The target is a FeoA family protein from Paracoccaceae.

Target sequence: MSPHFQPLALSPTGASVAVAALIGGREMQRRMTELGIVVGRELRVIRGGSAGPLVVAVGETRLALGQELSRKILVTIAP

Starting nanobody binder, numbered sequentially rather than by an antibody scheme: QVQLVESGGGSVQAGGSLRLSCAASGSISDVIVFGWFRQAPGKEREGVAALIVSTGKTYYANSVKGRFTVSLDNAKNTVYLQMNSLKPEDTALYYCAAITVDSAGGSYEELFDYWGQGTQVTVSA

This is the structural model for those sequences.
Amino acid sequence: MSPHFQPLALSPTGASVAVAALIGGREMQRRMTELGIVVGRELRVIRGGSAGPLVVAVGETRLALGQELSRKILVTIAP
Amino acid sequence: QVQLVESGGGSVQAGGSLRLSCAASGSISDVIVFGWFRQAPGKEREGVAALIVSTGKTYYANSVKGRFTVSLDNAKNTVYLQMNSLKPEDTALYYCAAITVDSAGGSYEELFDYWGQGTQVTVSA
């Protein structure tokens, strides 16, 4: 089975992904919006989360995301 | 707490069509994604289609792309799976499932925290 989308937390180093959905209530969505993580946003995984926080590029900005947030961000892996 | 009830399964000859329905009730505003899964005899359950509620965007397994269509009727809180050009290998128990705001995450199937009971689809050669 080909994955349709998956948590950002499972994305490998070097992946280019797009945000498909955000899991979470109002507070979680507010946190993500403040970081620039919204549906449709393209992200590049600089470093996967296997050895610590997951690091993504959001445009010109790099963000370190813990498992709490990165599990709640659903992405497509084939942009 | 979301309840999902599938219907519309049955037997059809290869090349035929069926439409499955999934009536959703309870905390429906908490649903982020509706999905369809299937499990054929002796095989692992697999994702078939998904629909993201906020955008309406749909996703399909390669084996059904171009033949199956998932849709949502917000007024009736019912998700449909239109299955065209059916093949014997589509024979399976089909499940409706949902990812809600409370999902703990995980692999694709593990994201879905609520499941229906399943409806049988049988496609004869």

All structures and outcomes here are computed predictions, and none has been tested experimentally.

## Trial 1: T100V

Does T100V, in the binder's CDR3, outperform the starting design? No, it is predicted to underperform and is dropped. Threonine and valine both merely graze target I23, so trading a hydroxyl for a methyl adds no packing. Nearby contacts shift both ways without clearly explaining the loss.

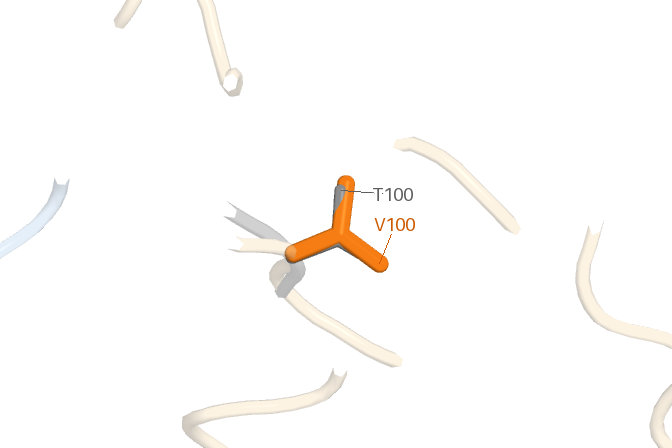
T100V has no target residue close enough to draw; close-ups show old side chains in gray, new ones in orange and target residues in blue. Throughout, dashed lines are the polar contacts of just the one model drawn; the text follows the consensus of the predictions, so the two can differ.

## Trial 2: V101I

What is the verdict on V101I, in CDR3? It is predicted to be beneficial and joins the working design. Both side chains rest against G24 in a target loop. Glycine leaves its backbone exposed, and isoleucine's extra carbon may cover that surface more fully.

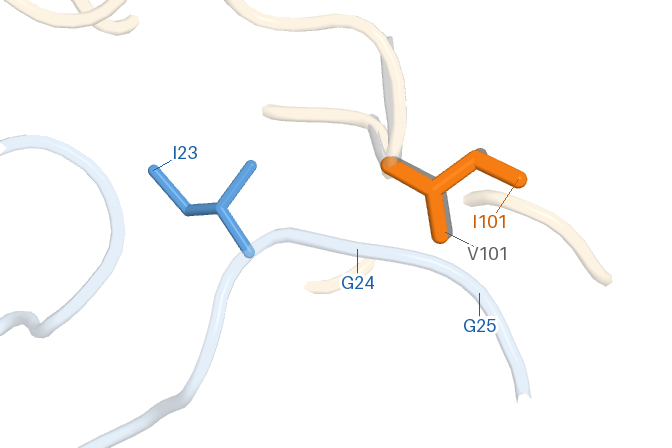
V101I beside target I23, G24 and G25.

## Trial 3: A104N and Y108H

Is the version with A104N and Y108H, both in CDR3, a better binder than the working design? No, it is predicted to be poorer. Binder position 104 barely reaches target R71 either way. Y108 lies against target P3 and F5, whereas histidine meets L10 instead. Losing that ring packing may be costly, though the replacements are not separated.

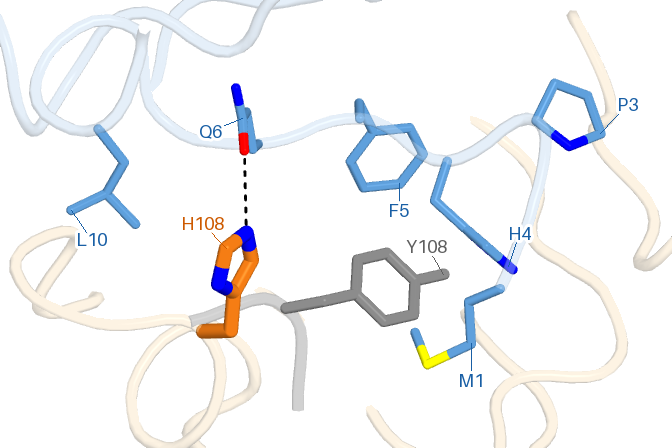
Y108H with target P3, F5 and L10.

## Trial 4: I99M

Is I99M, in CDR3, worth making? Probably not, as predicted binding falls sharply. Methionine keeps isoleucine's contact with target I23 and also reaches L74, so the contacts do not explain the fall. The stiffer, branched isoleucine may support the loop better.

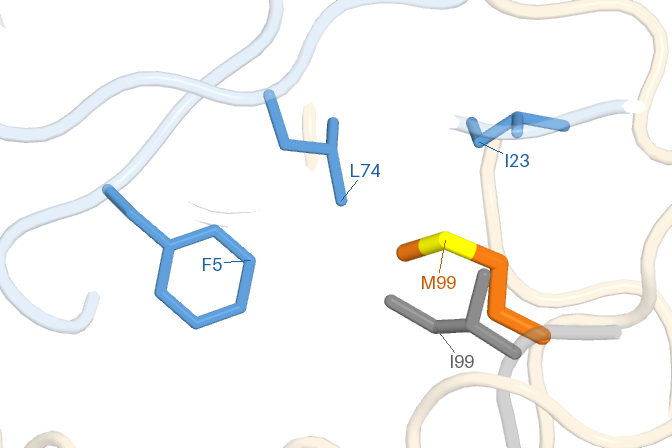
I99M with target F5, I23 and L74.

## Trial 5: G106W

Does G106W, in CDR3, outperform the working design? Yes, it is predicted to, and it is kept. Glycine only brushes target P7 and L10, while tryptophan settles against the helical residues A9, L10, Q67 and R71. Its broad ring plausibly covers nonpolar surface that glycine leaves bare. Binder S103 also moves its backbone hydrogen bond from target K72 to R71.

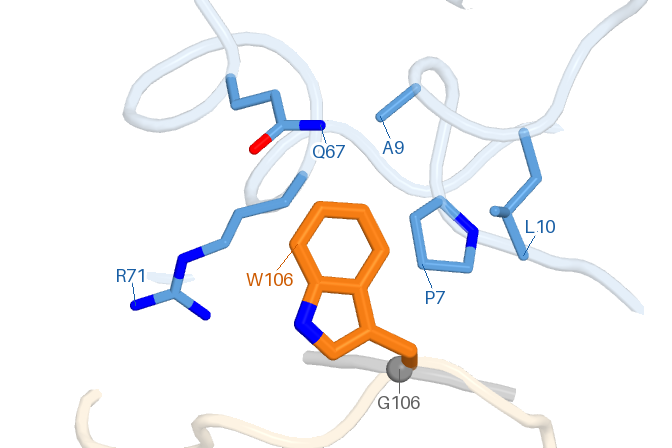
G106W with target P7, A9, L10, Q67 and R71.

## Trial 6: I101D and W106T

What is the verdict on I101D with W106T, both in CDR3? The pair is predicted to be strongly detrimental. Aspartate touches target G24 but loses isoleucine's contact with G25, and threonine retains only R71 of tryptophan's partners. Binder S103 loses its hold on target I23 and R71. Both replacements shed nonpolar bulk, and either could be responsible.

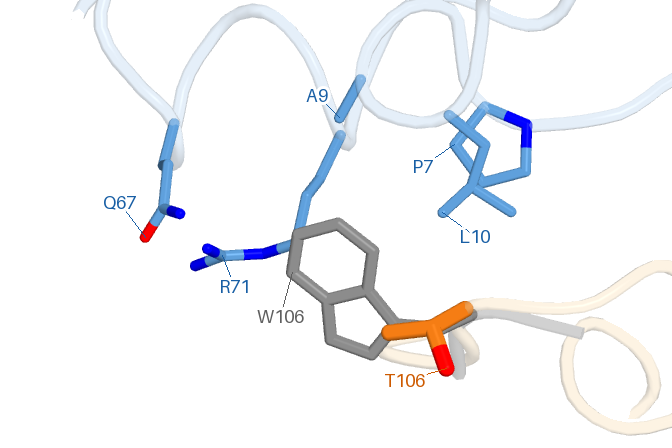
W106T with target A9, L10, Q67 and R71.

## Trial 7: A104K

Is the A104K version, altered in CDR3, a better binder? No, the predictions are on par, so alanine stays. Both residues scarcely meet target R71, which suggests that this side chain contributes little. A new backbone hydrogen bond from binder G105 to target R71 brings no evident gain.

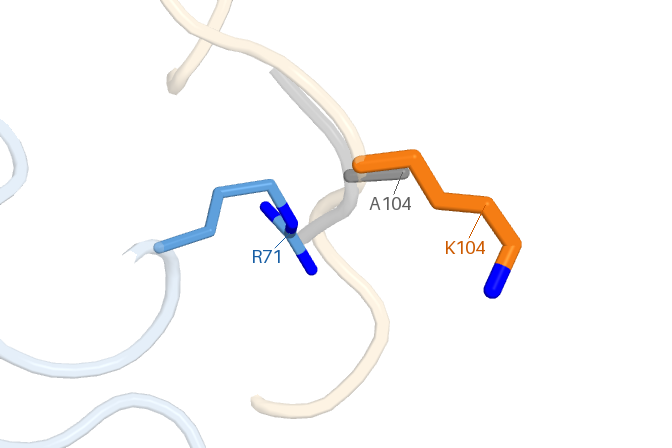
A104K near target R71.

## Trial 8: S103Y

Is S103Y, in CDR3, worth making? Probably not, given a large predicted drop in binding. Serine touches target I23 and forms a backbone hydrogen bond with R71. Tyrosine still engages both, but binder I99 loses target F5 and binder I101 loses target G25. The bulky ring may displace the rest of the loop.

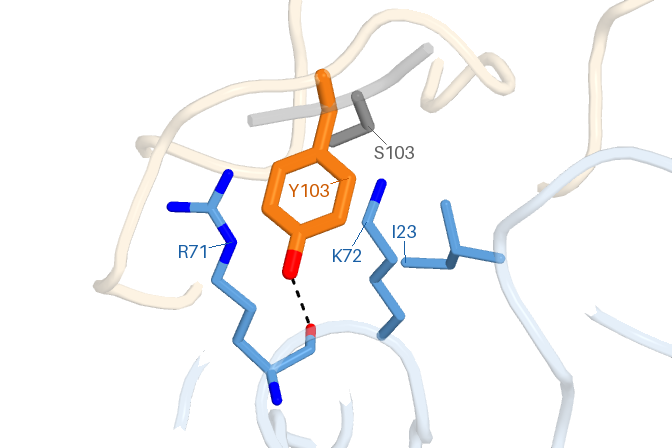
S103Y with target I23, R71 and K72.

## Trial 9: Y108F and L111F

Does the CDR3 pair Y108F and L111F outperform the working design? No, it is predicted to underperform badly. Binder F108 keeps target P3 and F5 but exchanges H4 for S2. Binder F111 adds target I23 to leucine's partners, P7 and L74. However, binder V33 and I99 both lose target F5. Crowding by the added ring or loss of the tyrosine hydroxyl could be the cause.

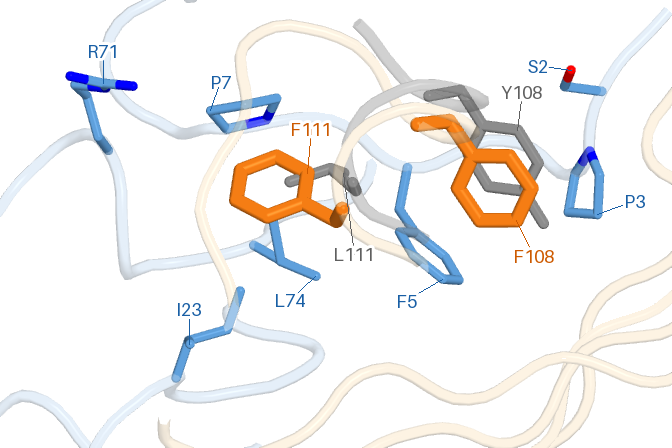
Y108F and L111F with target P3, F5, P7, I23 and L74.

## Trial 10: I52F and S103Y

What is the verdict on I52F in CDR2 with S103Y in CDR3? Together they are predicted to be strongly detrimental. Phenylalanine adds target A20 to isoleucine's strand contacts, F5 and A21. Tyrosine again meets target I23 and R71, while binder I101 loses target G25 and binder L111 loses target L74. S103Y fares very poorly alone, so the effect of I52F remains unknown.

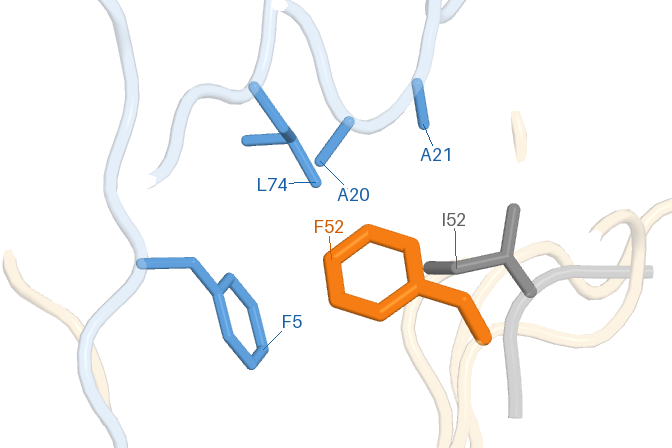
I52F with target F5, A20 and A21.

## Trial 11: S103T

Is the S103T version, altered in CDR3, a better binder? No, it is predicted to be poorer. Threonine keeps target I23 but lacks serine's backbone hydrogen bond to R71, and binder I99 slips off target I23. Taken with tyrosine, this suggests that the position has little room for anything larger than serine.

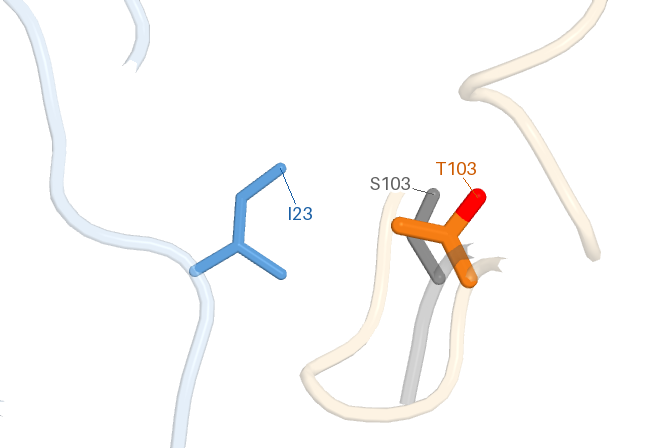
S103T beside target I23.

## Trial 12: I101P

Is I101P, in CDR3, worth making? Probably not, since predicted binding drops steeply. Isoleucine sits against target G24 and G25, which proline only skims. Binder I99 also loses target F5, and binder S103 loses target I23. Proline's shorter reach and constrained backbone may both spoil the fit.

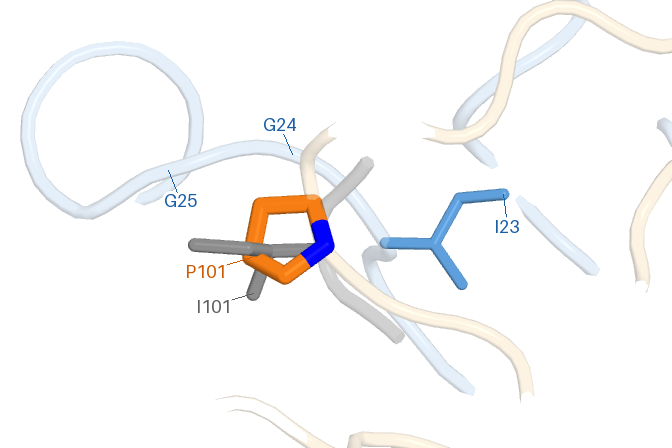
I101P with target I23, G24 and G25.

## Trial 13: I32G and L111I

Does I32G in CDR1 with L111I in CDR3 outperform the working design? No, the pair is predicted to fall far short. Glycine gives up light contacts with target A21, L22 and Q29. Binder I111 keeps target P7 and L74 and adds F5, but binder I101 loses target G25 and binder S103 loses target I23. A looser CDR1 or altered branching at position 111 might each unsettle the interface.

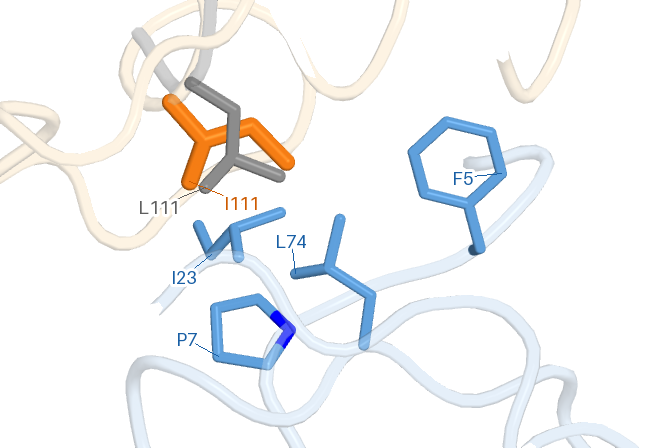
L111I with target F5, P7, I23 and L74.

## Trial 14: V33I and Y59L

What is the verdict on V33I in CDR1 with Y59L in CDR2? The pair is predicted to be beneficial, and both enter the working design. Isoleucine keeps valine's contact with target F5 and adds A21. Leucine retains tyrosine's contacts with target F5 and T76 but releases H4. Binder A50 and I52 leave target F5, while binder I101 gains a backbone hydrogen bond with target G24. Aliphatic side chains may fit these target strands better, though neither replacement can be credited alone.

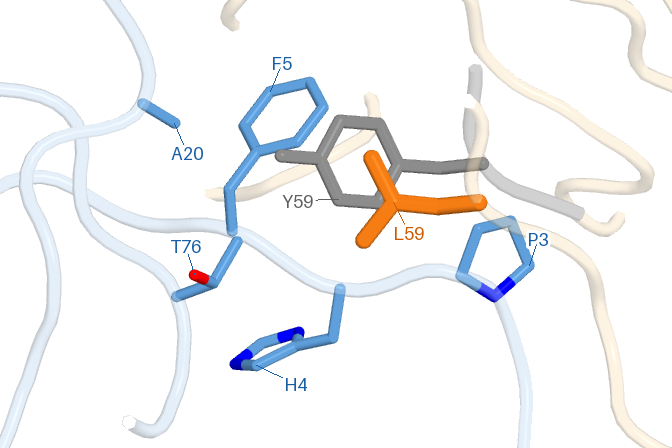
Y59L with target H4, F5 and T76.

## Trial 15: I101P

Is the I101P version of this updated design a better binder? No, it is predicted to be poorer. Proline still touches target G24, but the CDR3 backbone hydrogen bond to that residue disappears. Proline lacks an amide hydrogen and restricts the loop's shape, either of which could account for this.

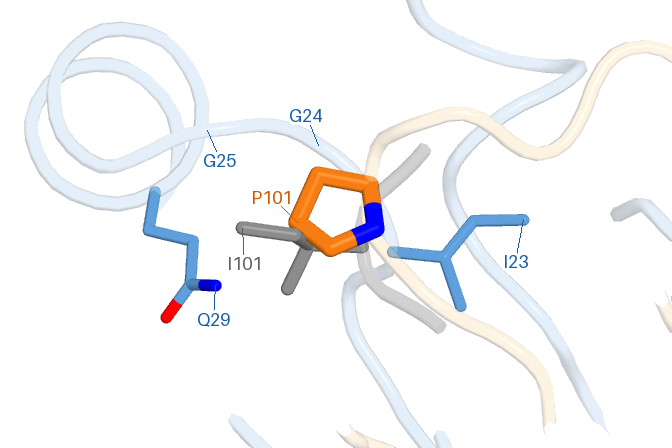
I101P with target I23, G24, G25 and Q29.

## Trial 16: G105L

Is G105L, in CDR3, worth making? Probably not, as the prediction is far worse. Glycine forms a backbone hydrogen bond with target R71. With leucine, the binder cannot be placed reliably, so its contacts are unknown. The loop may need glycine's small size or backbone freedom.

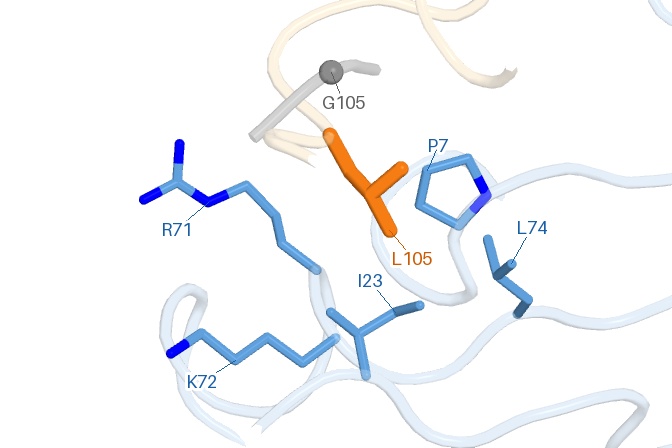
G105L with target P7, I23, R71, K72 and L74.

## What the target wants

The best design overall carries V33I, Y59L, V101I and G106W. It is predicted to bind far better than the start, with a confidently modelled interface.

Final sequence: QVQLVESGGGSVQAGGSLRLSCAASGSISDVIIFGWFRQAPGKEREGVAALIVSTGKTLYANSVKGRFTVSLDNAKNTVYLQMNSLKPEDTALYYCAAITIDSAGWSYEELFDYWGQGTQVTVSA

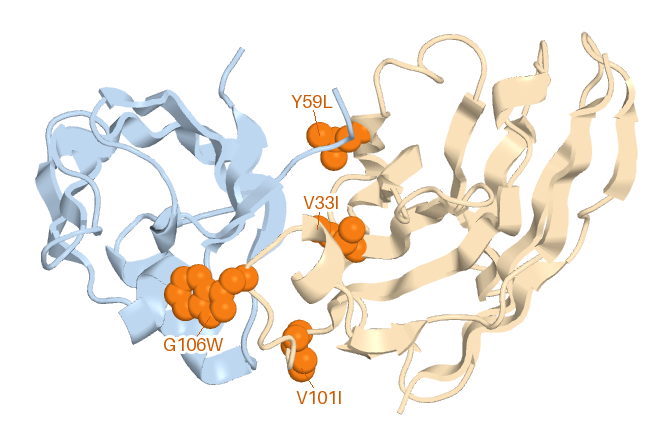
The final complex, with the target in pale blue, the binder in pale orange and the changed side chains as orange spheres.

The predictions favor nonpolar cover around target F5, supplied by binder I33, L59, I99, Y108, L111 and F112. They favor a large aromatic at binder position 106, against target A9, L10, Q67 and R71, and isoleucine at binder position 101, against target G24. Small residues seem best at binder positions 103 and 105, where serine and glycine make backbone hydrogen bonds with target R71. Position 104 accepts lysine without predicted benefit.

In the binder, the predictions argue against methionine at 99, valine at 100, proline at 101 and added bulk at 103 or 105. Replacements at 32, 108 and 111 fare poorly too, though they are tried only in pairs. An extra contact is not enough in itself, since several variants gain one while their neighbors lose others.